# Design review: an antibody Fv against ribonuclease VapC

The starting design is an antibody Fv set against a largely helical face of ribonuclease VapC from Actinomycetota.

Target: MAVTNWLIDKSAYTRLVASPDAQAWVERIERGLVRMSTVTRLQIGYSFRNGPQARSESGAPPLALMPLEYLTPAAEDRAVDVQLQLADRGLHRAPAIPDLLVAAVAEMAGLTVLALDTDFDLIAQVTGQAVERLRR

Starting design: VH: EVKLQESGGGLVQPGGSLKLSCATSGFTISDYLMYWVRQTPEKRLEWVAYIYASIGFIYYPDTVKGRFTISRDNAKNTLYLQMSRLKSEDTAMYYCARMEYGGGLDYWGQGTTVTVSS VL: DIVLTQSPSSLSASLGDTITITCHASQNVRDFFSWYQQKPGNIPKLLIYKASSLQTGVPSRFSGSGSGTGFTLTISSLQPEDIATYYCQQIGITSLTFGGGTKLEIK

Structure prediction before any mutation:
Amino acid sequence: MAVTNWLIDKSAYTRLVASPDAQAWVERIERGLVRMSTVTRLQIGYSFRNGPQARSESGAPPLALMPLEYLTPAAEDRAVDVQLQLADRGLHRAPAIPDLLVAAVAEMAGLTVLALDTDFDLIAQVTGQAVERLRR
Amino acid sequence: EVKLQESGGGLVQPGGSLKLSCATSGFTISDYLMYWVRQTPEKRLEWVAYIYASIGFIYYPDTVKGRFTISRDNAKNTLYLQMSRLKSEDTAMYYCARMEYGGGLDYWGQGTTVTVSS
Amino acid sequence: DIVLTQSPSSLSASLGDTITITCHASQNVRDFFSWYQQKPGNIPKLLIYKASSLQTGVPSRFSGSGSGTGFTLTISSLQPEDIATYYCQQIGITSLTFGGGTKLEIK
């Protein structure tokens, strides 16, 4: 039986504390089951106020406990292909560009996207990939 | 120069409450993960609360959850621990501490003693 | 919760010796692992963070190693000022645990 692993999006990361399932997600993070793309890691880093905060939080749980999933040429090509398929439906401008990349990384690695952002539901209509919504 | 100073400890009866303060200087507390750690009379070290800077994670071990509340006042650069429904096993020296990059507690205060006895 | 089993609980050694203290974590904690020194009457002092990184101002005769579940603090060329209790620590999100301590005495 395969163990589910997740790729967390920024929308879920920033609201994790407020979720009624927060304790379960924290336990999964501690077990190494929740991964983060380099794209999402950079999005989180964009929000730090200054260097001391950035360094303090980057080296500490929970952020430091999420293994990175790197972009690959295959993931980048897949993101472009998904955008083209969305264009066939007139929807290529609906998802944010980071979300296309995050979804492609998750699809190529067999990871379930953990998110609040509905862009991933739209992308999954094209790809069929697993998406789990963080409960509010 | 980084400094942390705890205050507010004392003798209290079981069921009582205390509020500890940790005045800090030489750094901005909202930029760091801040902790309360206690040392029991048996010299065991136990974490009792922390506050995670940017996304608001606040955690407590089960032994104090629901009884202790960590908070901070960023304008005063001060960390607090509100303790209620105190038990004899809460008797300890209470330290505030700062997490250094990589998960180490690099600066500790001198501590404030809490004694819970009937 | 993650349990840290620190051994030995006490240790007696001679000046100039090299000693090791070990700590076993009940679950994989990667390298989120620290070591502290507490001299009698003093507050704890960070020695090692991230399993093997030496804190500023700590003599190089202290070293840390390990990852996952097994961690070691090594003190070489033991000095009189090394009389202390040593604690290991893991850093999780909901569990930050310390080992039970190792009391070091020097003969």

Residues are numbered sequentially along each chain. All structures and outcomes here are computed predictions, and none is measured.

VH covers the target from R49 to P62, with VH D31 forming a salt bridge to R49, while CDR-H2 also reaches target Y13 and V17. VL lies over target V26, I29, E30, P61, A64 and L65.

## 1. VH D31H and M99Y

Besides its salt bridge, VH D31 hydrogen-bonds to target N50 and rests against Q53. VH M99 contacts target A60.

Predicted affinity decreases sharply, and the starting design stays. No reliable binding mode emerges. Losing the charge opposite R49 or crowding A60 could be responsible.

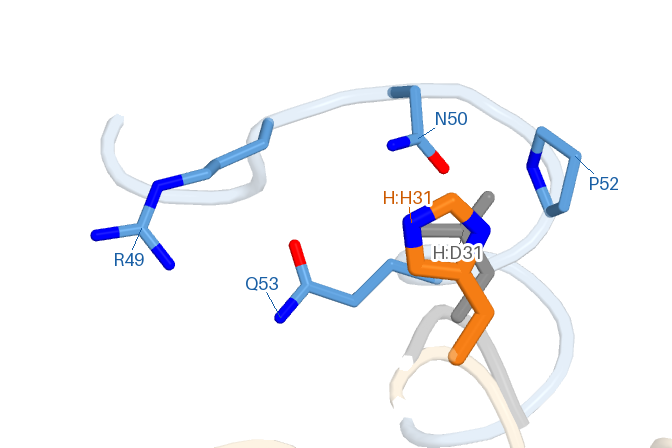
VH D31H near target R49, N50 and Q53, with the old side chain gray, the new one orange and target residues blue. These views use one predicted model apiece and draw its polar contacts as dashes; the text counts only contacts that most of the models share.

## 2. VH G102H

VH G102, in CDR-H3, only grazes target G59.

The change is predicted to be tolerated, with no real gain, and is not kept. Histidine also just brushes G59, suggesting room for a side chain but little for it to grip.

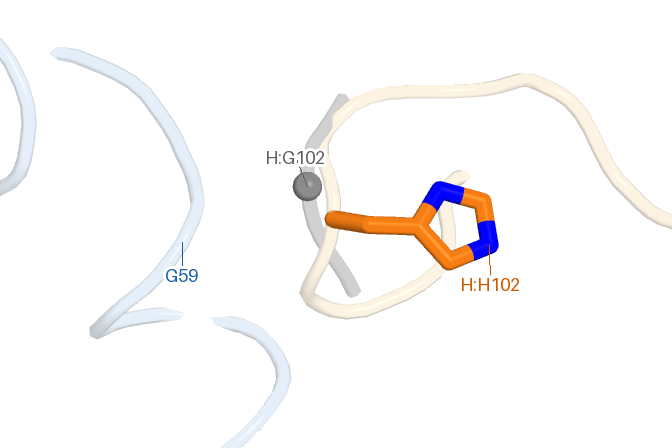
VH G102H beside target G59.

## 3. VH A53H

VH A53, in CDR-H2, sits at the fringe of target Q53 and E57.

Predicted affinity increases, making this candidate the running best. Histidine touches target R49 and Q53 only lightly, so the contacts do not explain the gain.

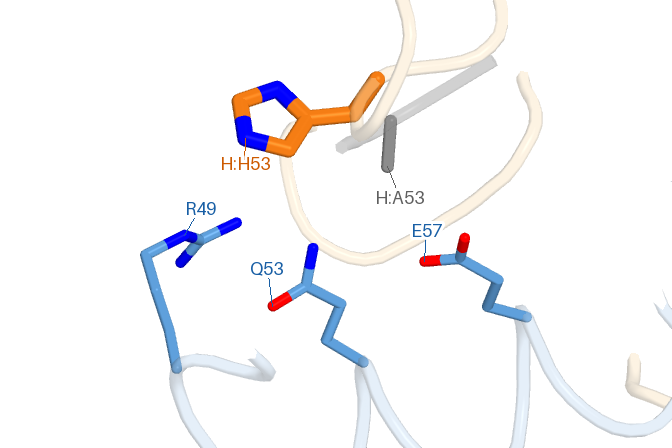
VH A53H with target R49, Q53 and E57.

## 4. VH I55N, G56D and G103S

VH I55 leans on target Y13. VH G56 and G103 skim target V17 and G59, respectively.

The combination is predicted to be severely damaging and is dropped. The complex has no dependable pose. Polar groups may suit the greasy Y13 and V17 surface poorly, or the loops may need their glycines.

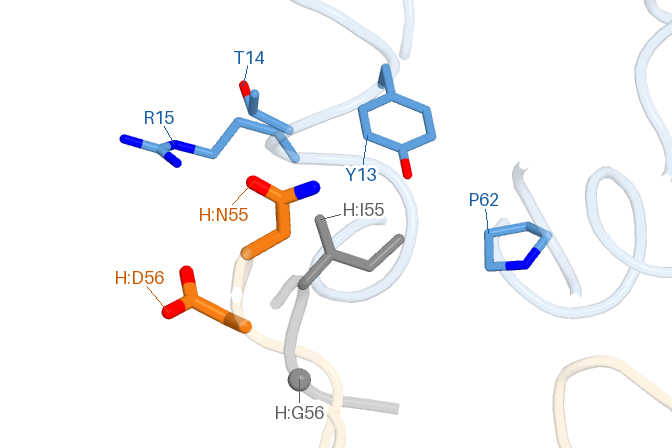
VH I55N and G56D near target Y13, T14, R15 and P62.

## 5. VH H53A and VL I93P

VH H53 is peripheral, near target R49 and Q53. VL I93 nestles among target V26, I29, E30, P62 and L65, and its backbone hydrogen-bonds to E30.

Predicted affinity decreases steeply, leaving the running best unchanged. No convincing pose is found. Since alanine at VH 53 is compatible with the starting pose, suspicion falls on proline, which constrains the loop and lacks a backbone NH.

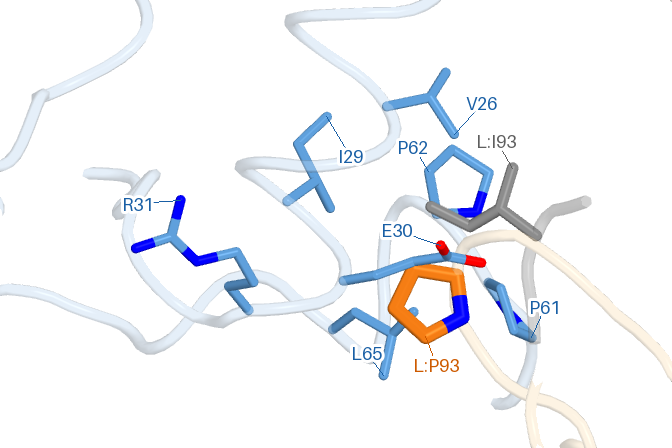
VL I93P laid onto the earlier design's pose, among target V26, I29, E30, P62 and L65.

## 6. VH Y52K and Y59R, VL F32L

VH Y52 hydrogen-bonds to target E57 and lies against E57 and P62. VH Y59 brushes target Q23 and V26, and VL F32 covers target A64 and L65.

These changes are predicted to be highly damaging and are discarded. The Fv cannot be placed with confidence. Lysine could pair with E57 but may be a poor substitute for a ring against P62, though its effect is not isolated.

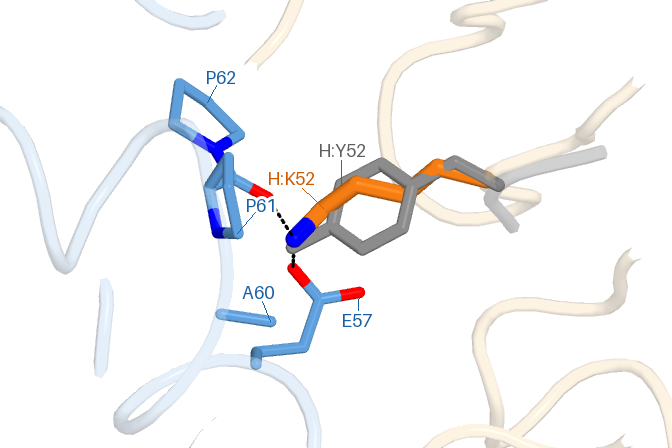
VH Y52K with target E57, A60, P61 and P62.

## 7. VH D31Y, VL R30L and T94K

VH D31 bonds to target R49 and N50, and VL R30 rests on target L65. VL T94 contacts target V26 and hydrogen-bonds to E30 through both backbone and side chain.

A large decrease in predicted affinity rules this candidate out. VH Y31 lies against target R49, N50 and Q53 without the polar bonds, and VL L30 hardly reaches L65. VL K94 gains a salt bridge to target E27 but loses the side-chain bond to E30. The new charge pair apparently cannot offset these losses.

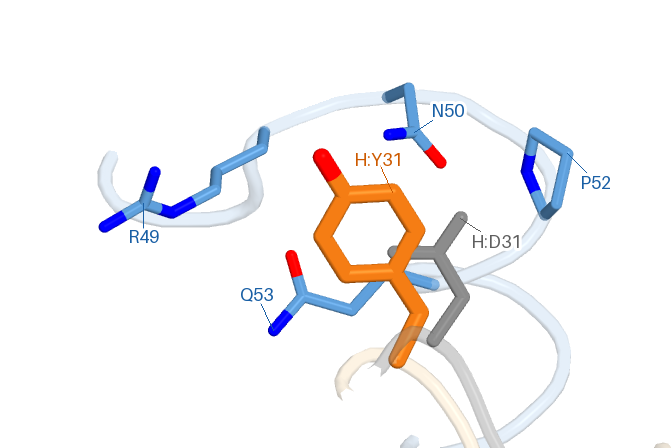
VH D31Y with target R49, N50, P52 and Q53.

## 8. VH Y52F and Y59T

VH Y52 offers a hydroxyl to target E57 and a ring to P62, while VH Y59 lightly touches target Q23 and V26.

Predicted affinity is essentially unchanged, and the running best stands. VH F52 loses the hydrogen bond but sits against target P61 and P62, and VH T59 makes no lasting contact. The ring at VH 52 probably matters more than its hydroxyl.

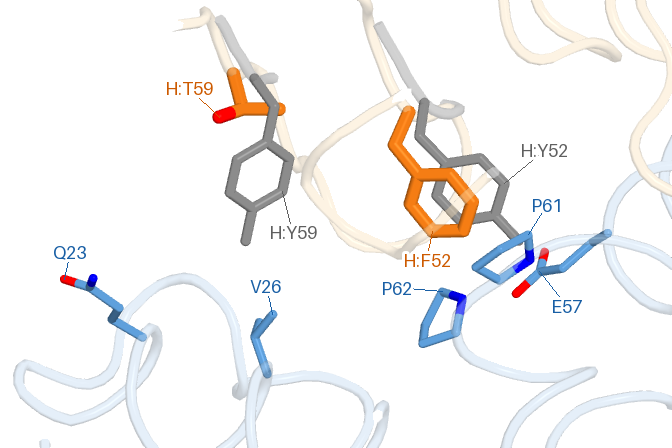
VH Y52F and Y59T with target Q23, V26, E57, P61 and P62.

## 9. VH I55L, VL G92N and T94S

VH I55 contacts target Y13, and VL G92 grazes target E30 and P61. VL T94 touches target V26 and bonds to E30.

The set is predicted to be advantageous, and all three changes carry forward. VH L55 reaches both Y13 and P62, and VL N92 settles against E30. VL S94 gives up V26 but keeps the E30 hydrogen bonds. Fuller packing around preserved bonds is a plausible reason, with no single change credited.

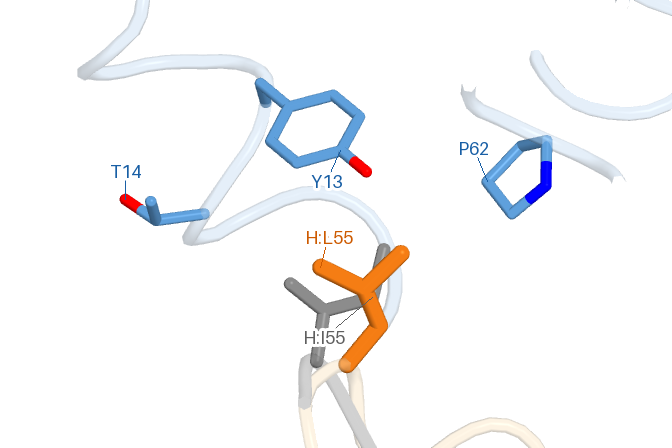
VH I55L with target Y13, T14 and P62.

## 10. VL R30N and S94I

VL R30 now hydrogen-bonds to the target backbone at I29 and L65 and lies along L65. VL S94 bonds to target E30.

Predicted affinity decreases greatly, so neither change is retained. No trustworthy pose remains. Asparagine is probably too short for arginine's backbone contacts, and isoleucine has no hydroxyl for E30.

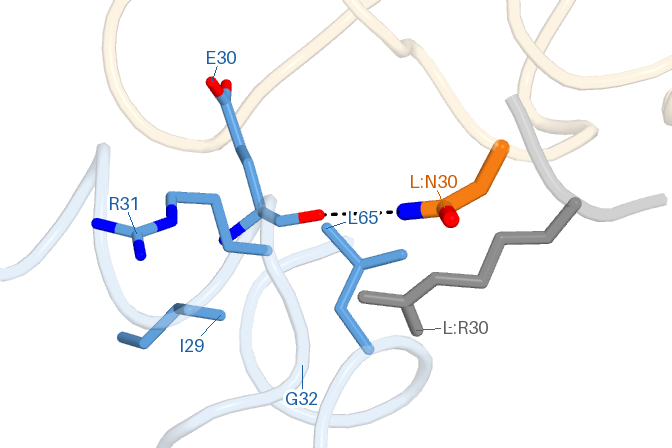
VL R30N near target I29, E30 and L65.

## 11. VH Y32D and VL F32R

VH Y32 rests on target S56, and VL F32 on target A64 and L65.

The pair is predicted to be strongly damaging and is set aside. VH D32 scarcely meets S56. VL R32 keeps the A64 and L65 contacts and bonds to the target G59 backbone, while VH M99 gains a backbone bond to S56. However, VH Y101 and G102 lose their hold on G59, and VL R30 loses its bond to I29. The new charges may disrupt more than they add.

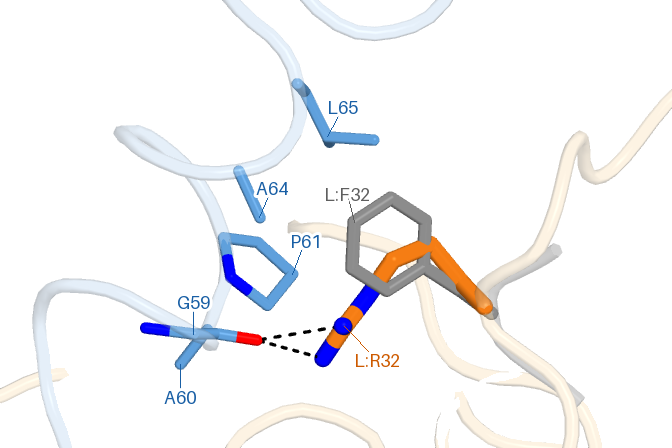
VL F32R with target G59, A64 and L65.

## 12. VH E100D and VL F33L

Neither VH E100 nor VL F33 contacts the target consistently.

Predicted affinity increases, and both changes join the running best. VH D100 just reaches target S56, and VL L33 stays off the interface. Direct contacts do not account for this, although the loops may be better supported.

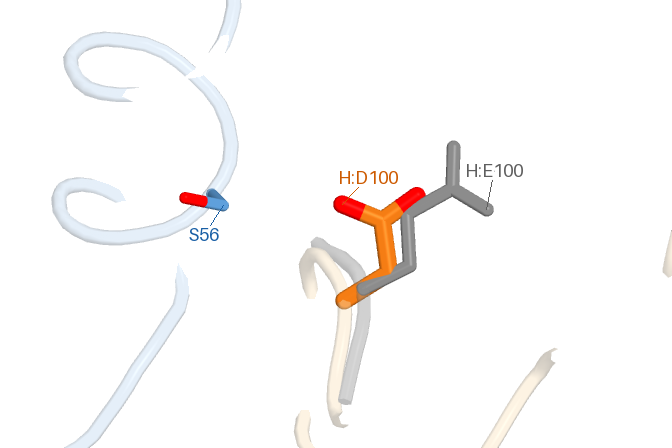
VH E100D beside target S56.

## 13. VH D31A, L55F and G56I

VH D31 bonds to target R49 and N50, touches Q53 and makes a backbone bond to S56. VH L55 spans target Y13 and P62, and VH G56 skims target V17.

This candidate is predicted to be very damaging and goes no further. VH A31 keeps only the Q53 and S56 contacts, F55 loses steady contact, and I56 still just grazes V17. VH H53 engages target Q53, but VH S30, L33 and Y52 lose interactions with target R49, A60 and E57, respectively. The missing carboxylate and a bulkier CDR-H2 may both contribute.

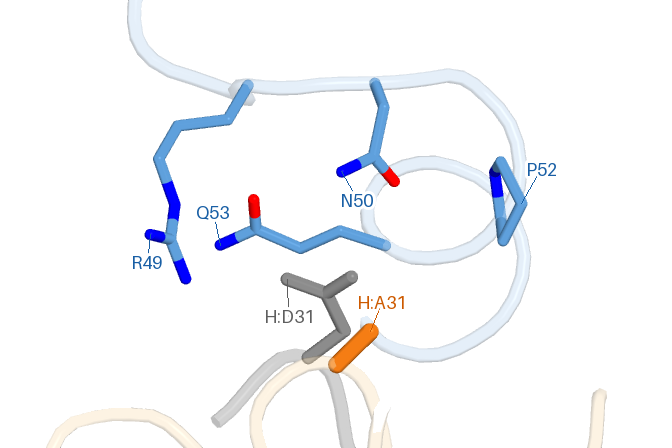
VH D31A with target R49, N50, P52 and Q53.

## 14. VH H53A, VL F32L and I93F

VH H53 brushes target R49, and VL F32 covers target P61, A64 and L65. VL I93 sits among target V26, I29, E30, P62 and L65.

Together the changes are predicted to be advantageous and become the running best. VH A53 has no steady contact, and VL L32 retains A64 and L65. VL F93 keeps its predecessor's contacts except L65, including the backbone bond to E30. VH Y59 gains target V26, while VH F57 leaves P62 and VL R30 loses its I29 bond.

The ring at VL 93 may fill the hydrophobic patch better, though it is not tested alone. H53A and F32L also appear in candidates 5 and 6, which suggests their companions drive those losses.

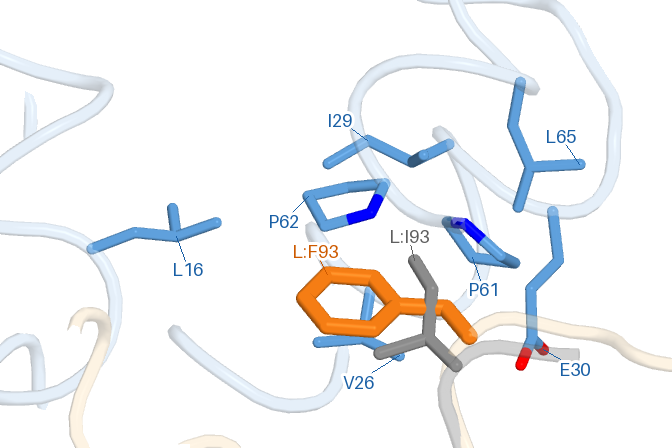
VL I93F among target L16, V26, I29, E30, P62 and L65.

## 15. VH S54A and G56D, VL F93H

VH S54 hydrogen-bonds to target E57, and VH G56 lies near target V17. VL F93 occupies the patch formed by target V26, I29, E30 and P62.

Predicted affinity decreases markedly, and the changes are rejected. The pose becomes uncertain. Alanine removes a hydrogen-bonding group, while aspartate and histidine bring polarity to hydrophobic surfaces. Any of these could be responsible.

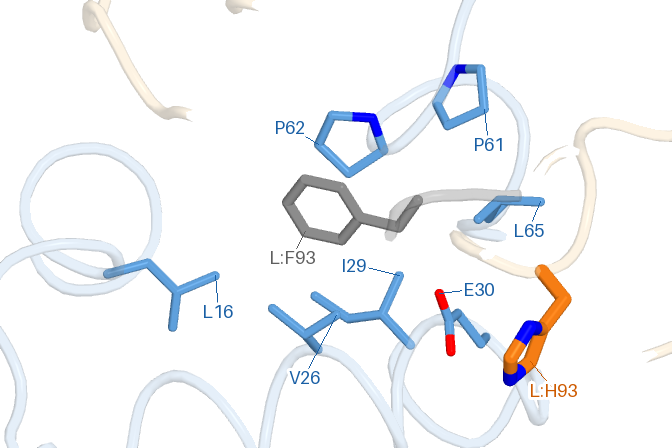
VL F93H laid onto the earlier design's pose, near target V26, I29, E30 and P62.

## What the predictions favor

Candidate 14 is the best overall, with a confidently modelled interface and predicted affinity far above the start. It carries VH I55L and E100D, and VL F32L, F33L, G92N, I93F and T94S.

Final design: VH: EVKLQESGGGLVQPGGSLKLSCATSGFTISDYLMYWVRQTPEKRLEWVAYIYASLGFIYYPDTVKGRFTISRDNAKNTLYLQMSRLKSEDTAMYYCARMDYGGGLDYWGQGTTVTVSS VL: DIVLTQSPSSLSASLGDTITITCHASQNVRDLLSWYQQKPGNIPKLLIYKASSLQTGVPSRFSGSGSGTGFTLTISSLQPEDIATYYCQQINFSSLTFGGGTKLEIK

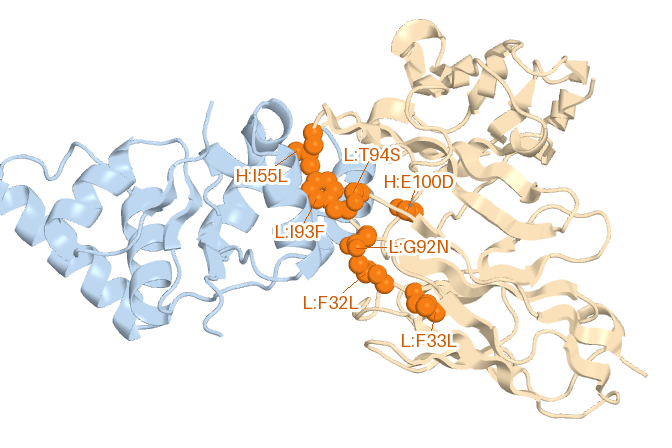
The final complex, with the target pale blue, the binder pale orange and side chains that differ from the start as orange spheres.

The predictions favor hydrophobic cover for the target's nonpolar surface: VL F93 on V26, I29 and P62, VL L32 on A64 and L65, VH L55 on Y13 and P62, and VH F57 on L16, V17 and V26. Aromatic rings suit VH 32 and 52.

Around that core, they favor small hydroxyl side chains at VL 94 and VH 54, for target E30 and E57, and a long arginine at VL 30 to reach the target backbone. Aspartate is preferred at VH 31, where it bonds to target N50, although its R49 salt bridge is absent from the final model. VH Y101 and G102 hold target G59.

Most changes come in groups, so the cautions are provisional. Every candidate replacing VH D31, VH G56 or VL R30 has much lower predicted affinity. The predictions also argue against proline or histidine at VL 93, asparagine or phenylalanine at VH 55, and charged replacements for the rings at VH 32, VH 52 and VL 32.